Side-chain substitutions in a nanobody directed at a divalent cation tolerance protein

A protein surface that mixes small aliphatic side chains with charged ones poses a double problem: a binder must cover the nonpolar patches without burying polar groups unpaired. The site considered here, formed by helices, loops and strands of a divalent cation tolerance protein from Cerasicoccus, was of this kind. All structures and binding outcomes below came from computational prediction, and none was measured.

The target sequence was: MNPADPKIAIGWTTAPQREVAESIGRALVDQKLVACAQVTGPVTSIYRWQSKLCQEEEFRLILKFSANRQEAVRDALLALHPYDTPQWIVTLADSSSTDYAAWVGGG

The starting nanobody sequence was: QVQLQESGGGLVQAGGSLRLSCKASGINLSKGIVTWYRQAPGKERELVALILGKNVADTVDSVKGRFTISRDNVQNTVYLEMNNLKPEDTAVYYCNAFRYPPTDQYWGQGTQVTVSS

In silico complex, binder last:
């Protein structure tokens, strides 16, 4: 891998309602922090919280952005996300098509 | 305990304006999601507007450009400004506050908005 090559980062989060996920995605696209926001779901989230087994319906928000914007995207997402402890996980794409990577990076 | 109290509803003629308030105690509305819903007779409750984070506010397409949601953190109150009201906007308007995890939702008792033609 060439460290100088721009990389696509994929950010993962969830929201309690489709409309909330859409509002977050729209805000981040409008701020030009992410190239794309995809909302899918519902998903069933199964987890423990304060010793309770919980099961909730959520909606998945997937964000595509340049890896060099990762800190700015994280800060913006955490500032507007409604959860006390939101999911925020970033993966780096090992590869992508040249035109798509150029578009995500700003063209 | 958490309490949400809506106010500001009433009867208004088409084209008129109203400002709804949702005042909270026991929960800080500056955090989380605050949503306005409405329910017309015989219809399902529907989302109208939401506000989250520091500065993200959104409205559904049917009221876009006419309704504005805002928050006053000092008074712990969320507002819905409704302009150019139409008879179709007639409904009981509910304020909802949401916390997660786990899911806890809090609802006000609702305020009636009636728009006459």
């Amino acid at each position: 891998m060439n460290p100088a090559d721009p990389k696509i980062a994929i950010g993962w989060t969830t929201a309690p309602q489709r409309e909330v996920a859409e509002s977050i995605g729209r805000a981040l696209v409008d701020q030009k922090l992410v190239a794309c926001a995809q909302v899918t779901g519902p998903v069933t989230s199964i987890y423990r919280w304060q010793s309770k087994l919980c099961q909730e319906e959520e909606f998945r928000l997937i964000l595509k952005f340049s890896a060099n914007r990762q800190e700015a995207v994280r800060d913006a997402l955490l500032a507007l996300h409604p959860y006390d402890t939101p999911q925020w996980i970033v993966t780096l794409a090992d590869s992508s098509s040249t035109d798509y990577a150029a578009w995500v990076g700003g063209g | 305990q958490v309490q949400l109290q809506e106010s500001g509803g009433g009867l208004v003629q088409a084209g008129g304006s109203l400002r709804l308030s949702c005042k909270a105690s026991g929960i800080n509305l500056s955090k989380g999601i605050v949503t306005w819903y409405r329910q017309a007779p015989g219809k399902e409750r529907e989302l109208v507007a939401l506000i989250l984070g520091k500065n993200v506010a959104d409205t559904v397409d049917s009221v876009k450009g006419r309704f504005t949601i805002s928050r006053d953190n000092v008074q712990n109150t969320v507002y819905l400004e409704m302009n150019n009201l139409k008879p179709e906007d007639t409904a009981v308007y509910y304020c909802n506050a949401f916390r997660y995890p786990p899911t806890d939702q809090y609802w006000g008792q609702g305020t009636q908005v009636t728009v006459s033609s």

Residues were numbered sequentially along each chain, not by an antibody scheme. Each round was compared with the baseline, the best design up to that point. The first baseline was the starting nanobody, which could not be reliably placed on the target.

1. The substitution K31R, in the binder's CDR1, left predicted affinity essentially unchanged. Arginine kept the positive charge and only grazed target L78. The lysine was retained.

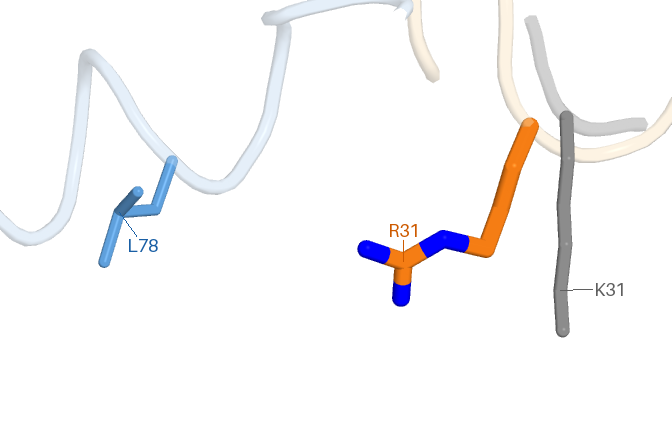
Binder substitution K31R is shown near target L78, with the old side chain gray, the new one orange and target residues blue, as in all close-ups. The close-ups each come from a single predicted structure, whose polar contacts are dashed; only those that persist from model to model count as bonds in the text.

2. T35V, also in CDR1, made no appreciable difference to predicted binding. It exchanged a hydroxyl for a methyl group within the same branched shape, and the model remained uncertain of where the nanobody sat.

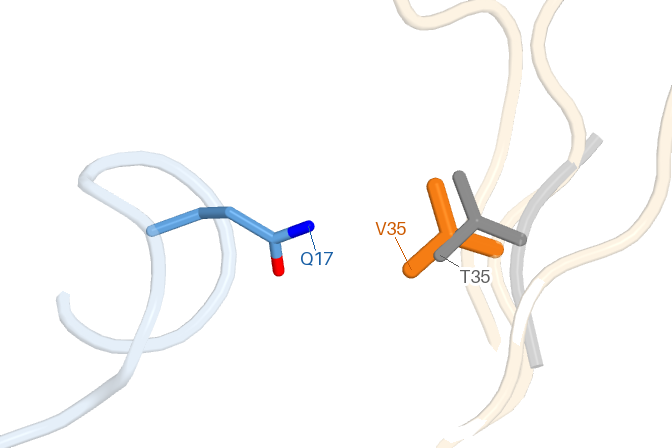
Binder substitution T35V is shown with target Q17.

3. D58L, in CDR2, gave a poorer predicted binder. Leucine removed a negative charge and a hydrogen-bond acceptor, but neither version docked reliably, so no particular contact could be blamed.

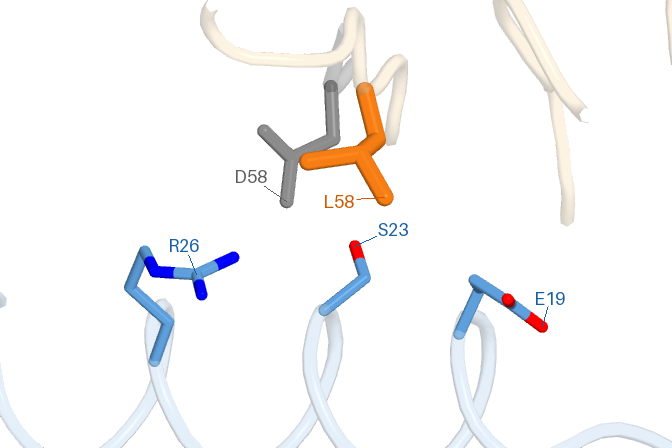
Binder substitution D58L appears with target E19, S23 and R26.

4. With Y100I, in CDR3, predicted affinity decreased. A flat, hydroxyl-bearing ring gave way to a β-branched aliphatic side chain, and the binding mode stayed unresolved.

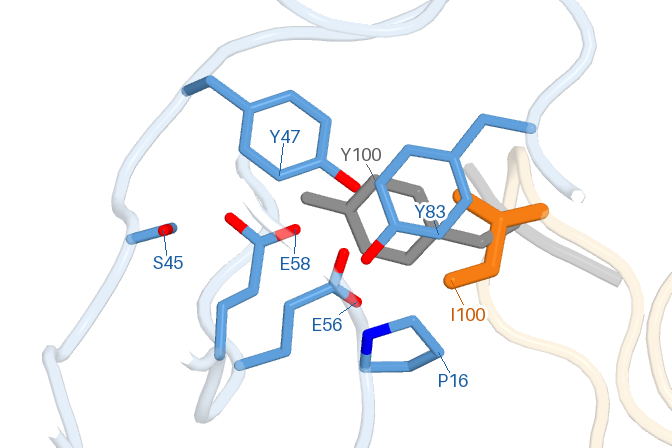
Binder substitution Y100I is drawn among target P16, S45, Y47, E56, E58 and Y83.

5. Y100L was expected to hurt binding. Leucine branches farther from the backbone than isoleucine, so β-branching alone was unlikely to account for both losses. There were no dependable contacts to suggest another cause.

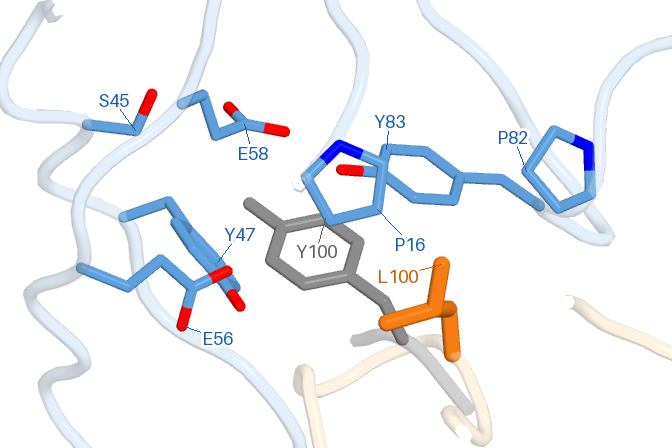
Binder substitution Y100L is shown with target residues including Y47, E56, P82 and Y83.

6. The CDR3 pair Y100W+P102N was predicted to bind more weakly. It enlarged the aromatic ring and replaced a rigid proline with a polar amide. The two effects could not be separated, and the placement remained uncertain.

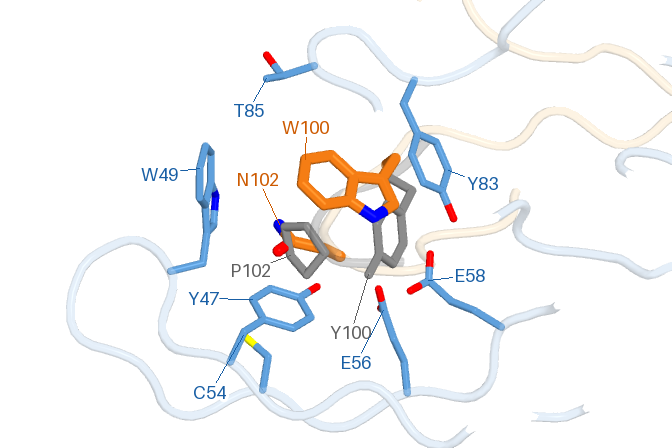
Binder substitutions Y100W+P102N appear with target residues including Y47, W49, E56 and Y83.

7. V56D, in CDR2, lowered predicted affinity. Aspartate is costly to bury where valine is not, but without a credible complex that explanation was conjecture.

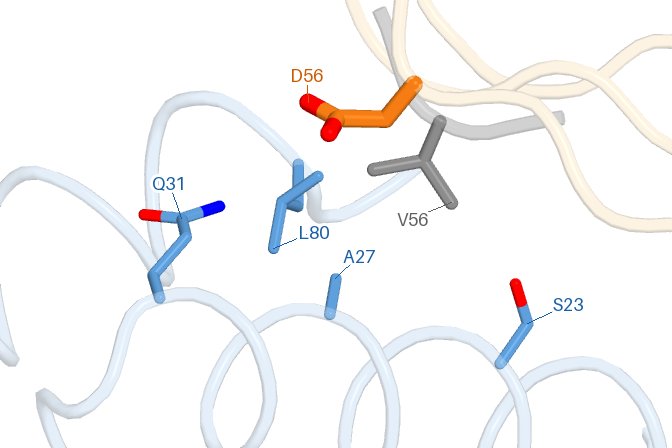
Binder substitution V56D is drawn with target S23, A27, Q31 and L80.

8. P101D, in CDR3, produced a poorer predicted binder. It added a negative charge and lifted proline's restraint on the backbone, though the unsettled model could not show which mattered.

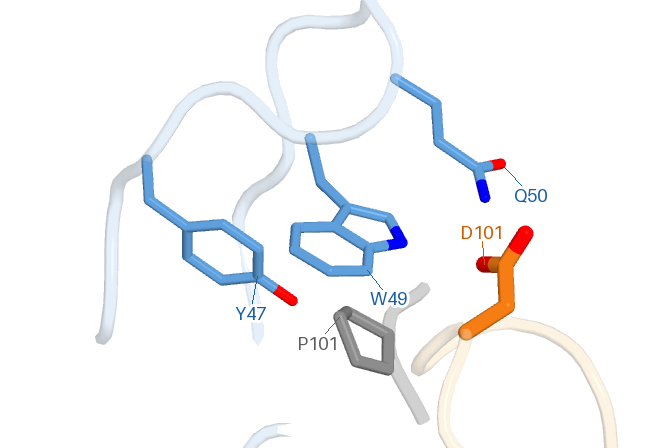
Binder substitution P101D is shown with target Y47, W49 and Q50.

9. L50V, in CDR2, was predicted to be roughly neutral for binding. The shorter side chain made only glancing contact with V20 and S23 on a target helix, and it was not adopted.

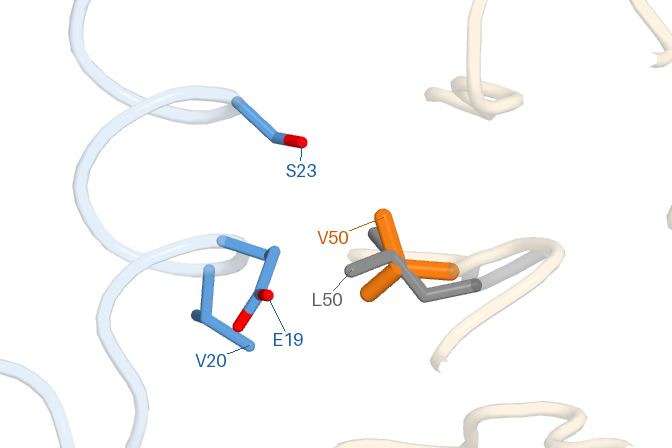
Binder substitution L50V appears beside target E19, V20 and S23.

10. The CDR2 pair L52S+G53K was predicted to bind more weakly. It removed a hydrophobic side chain and put a long, charged one next door. With no trustworthy complex, the loss could be assigned to neither substitution.

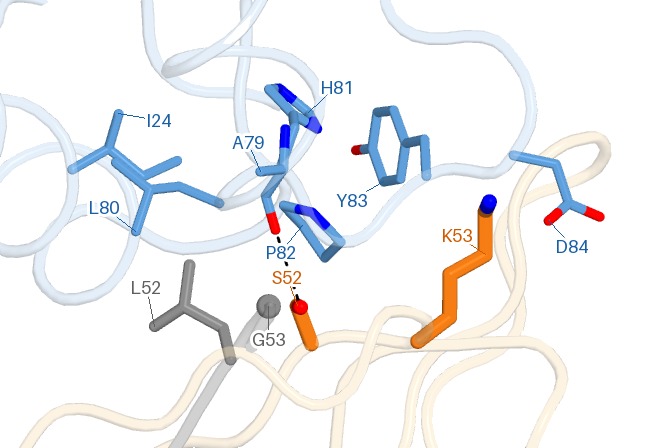
Binder substitutions L52S+G53K are drawn with target I24 and the stretch from A79 to D84.

11. With G53I, predicted affinity decreased. Isoleucine places bulk close to the backbone and disfavors the turn conformations open to glycine. This may have strained CDR2, although no reliable contacts were available to confirm it.

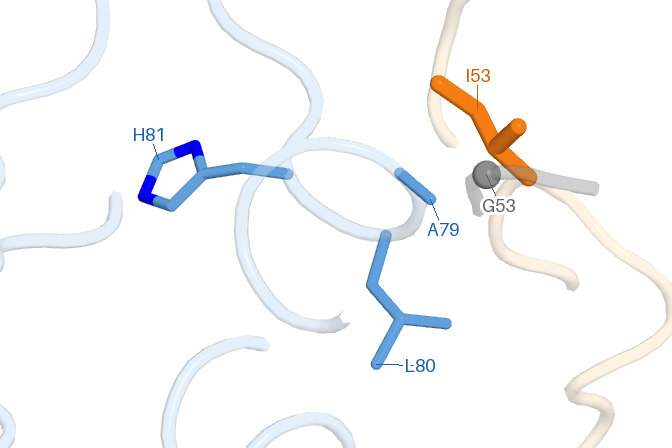
Binder substitution G53I is shown with target A79, L80 and H81.

12. L50I left predicted binding about level and the docking unresolved. Neither aliphatic alternative had distinguished itself from leucine, and the starting sequence remained the baseline.

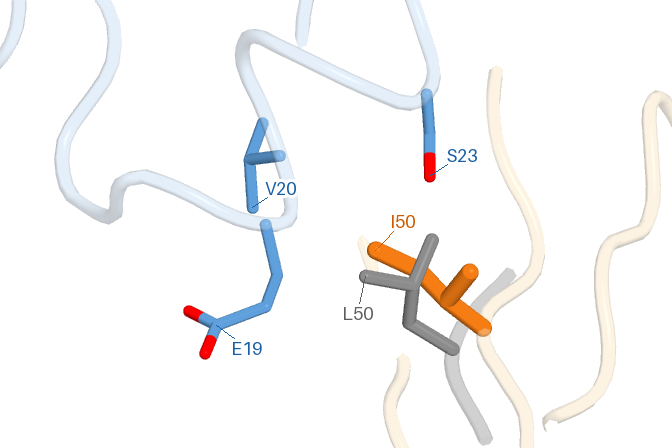
Binder substitution L50I appears with target E19, V20 and S23.

13. I33M+Y100G, spanning CDR1 and CDR3, increased predicted affinity and became the baseline. The nanobody now took a defined position, in which its M33 packed against target V20 and its G100 formed a main-chain hydrogen bond with the backbone of target D84. Flexible methionine may have adapted to the helix surface, while glycine may have let CDR3 approach more closely than tyrosine, isoleucine, leucine or tryptophan allowed. Neither substitution was tested alone, so the gain belonged to the pair.

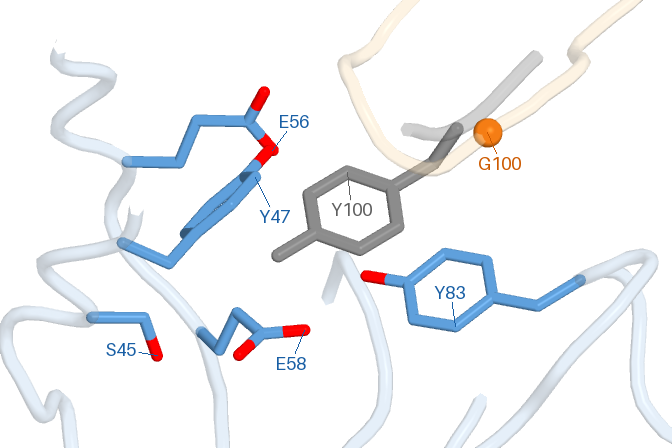
Binder substitution Y100G is drawn with target S45, Y47, E56, E58 and Y83.

14. On the new baseline, D58G was expected to hurt binding. The binder's aspartate had packed against and hydrogen-bonded to target S23, and had formed a salt bridge with target R26. Glycine kept no stable contact. Since leucine had also fared poorly here, the position probably needed the carboxylate and not merely a side chain to fill space.

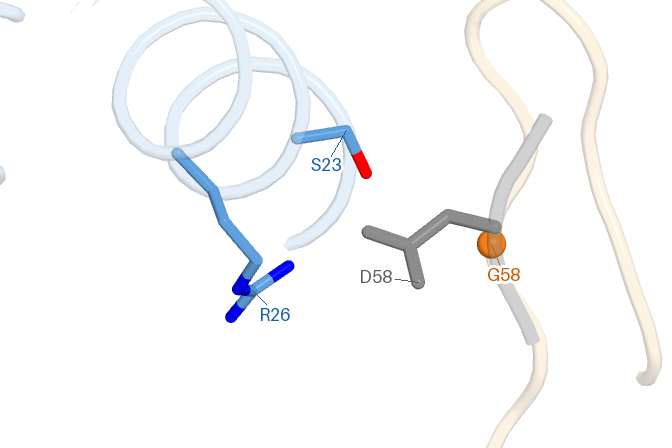
Binder substitution D58G is shown facing target S23 and R26.

15. P102V, in CDR3, gave a poorer predicted binder. The proline had rested against target W49 and C54, whereas the valine variant could no longer be placed with confidence. Both residues are small and nonpolar, which suggested that proline's ring shape or its restraint on the loop mattered. The earlier result with Y100W+P102N was compatible with this reading.

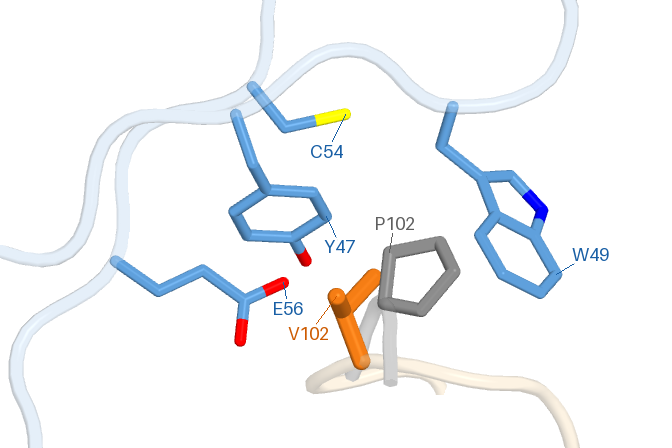
Binder substitution P102V, laid onto the earlier design's pose, appears with target Y47, W49, C54 and E56.

16. The P101T variant was predicted to bind more tightly and was carried forward as the baseline. Proline had packed against target Y83, while threonine lay against target W49. Elsewhere, binder L50 gained packing on target S23. However, binder L52 lost target P82, binder P102 lost target W49, and binder T103 gave up a backbone hydrogen bond to target E56. These exchanges did not clearly explain the gain. Loosening the loop could not be the whole reason either, since aspartate here had been unfavorable, albeit in the starting sequence.

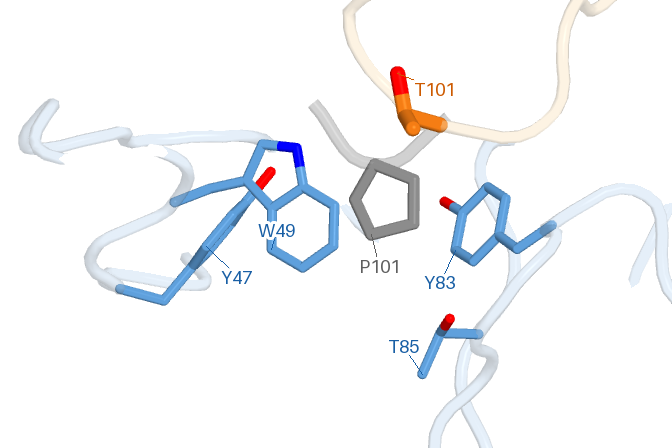
Binder substitution P101T is drawn with target Y47, W49, Y83 and T85.

17. With G53K, predicted affinity increased, and the variant became the baseline. Glycine had only brushed target A79 and L80. Lysine packed against both and hydrogen-bonded to the backbone of target L78 and H81. Binder K54 also gained packing on target A79 and L80, and binder L47 on target Q17, while binder V56 lost target A27.

   Carbonyls at the end of a helix often lack partners, and lysine can reach them with its ammonium group while its methylenes cover nonpolar surface. Isoleucine offered no such donor, which may explain its different result. The earlier loss with L52S+G53K could have reflected either the serine or the different background.

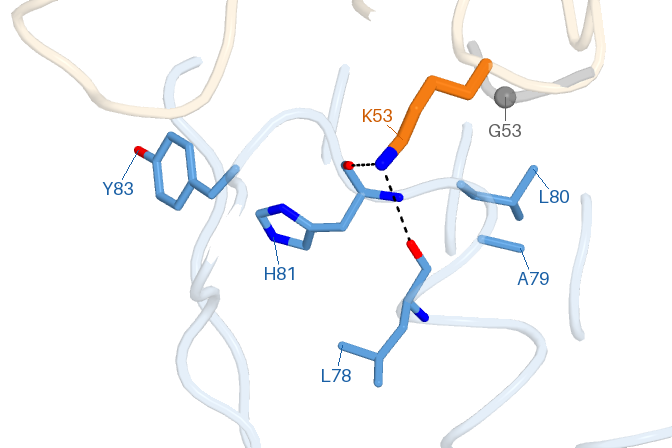
Binder substitution G53K is shown with target L78, A79, L80, H81 and Y83.

18. L52F, in CDR2, was predicted to bind far more weakly and was not kept. Leucine had packed against target I24, and phenylalanine touched target S23 and L80 as well. Yet binder L47 lost its packing on target Q17, binder L50 on target E19, and binder K54 on target L80. The larger ring probably wedged the surfaces apart, gaining local contact at the expense of the wider fit.

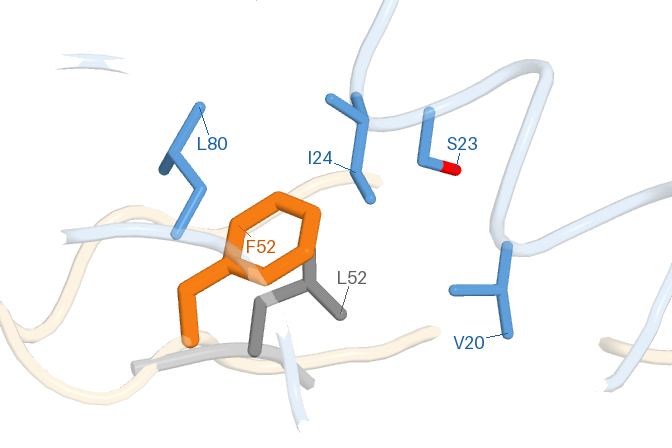
Binder substitution L52F appears among target V20, S23, I24 and L80.

The best design overall was that of round 17, carrying I33M+G53K+Y100G+P101T. It was a far better predicted binder than the starting nanobody, although its modelled interface was only moderately confident.

Its sequence was: QVQLQESGGGLVQAGGSLRLSCKASGINLSKGMVTWYRQAPGKERELVALILKKNVADTVDSVKGRFTISRDNVQNTVYLEMNNLKPEDTAVYYCNAFRGTPTDQYWGQGTQVTVSS

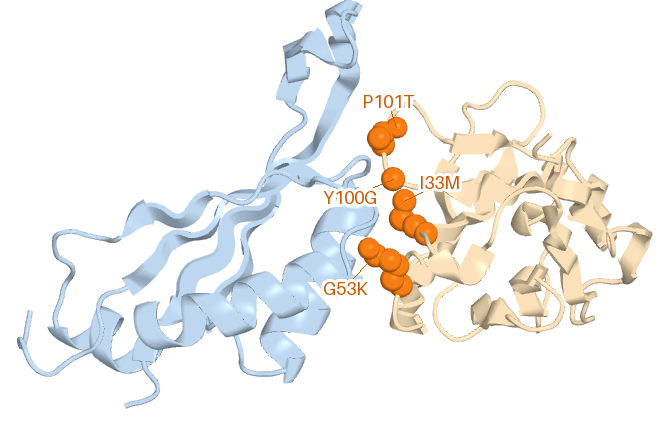
The whole final complex is shown with the target pale blue, the binder pale orange and the side chains that differ from the start as orange spheres.

Taken together, the predictions favored nonpolar packing along the target helix spanning E19 to A27, with polar anchors around it. Binder M33 covered target V20 and P82, binder L50 lay across target E19, V20 and S23, and binder L52 met target I24. A carboxylate was preferred at binder position 58, facing target S23 and R26. At position 53, a long side chain ending in a hydrogen-bond donor suited the backbone of target L78 and H81, with binder K54 and V56 helping to cover target L80. From the framework, Y37 hydrogen-bonded to target Q17 and L47 packed on target Q17 and E19, though neither was varied.

In CDR3, the models favored glycine at position 100, at least alongside M33, where it paired with the backbone of target P82 and D84. Binder F98 packed on target P16 and Y83, and proline was preferred at 102, against target E56 and Y83. Threonine was favored at 101, although it had no clear target contact in the final model. The predictions argued against removing the carboxylate at 58 or the proline at 102, against isoleucine or leucine at 100, isoleucine at 53 and aspartate at 56 or 101, and most strongly against the aromatic bulk of phenylalanine at 52.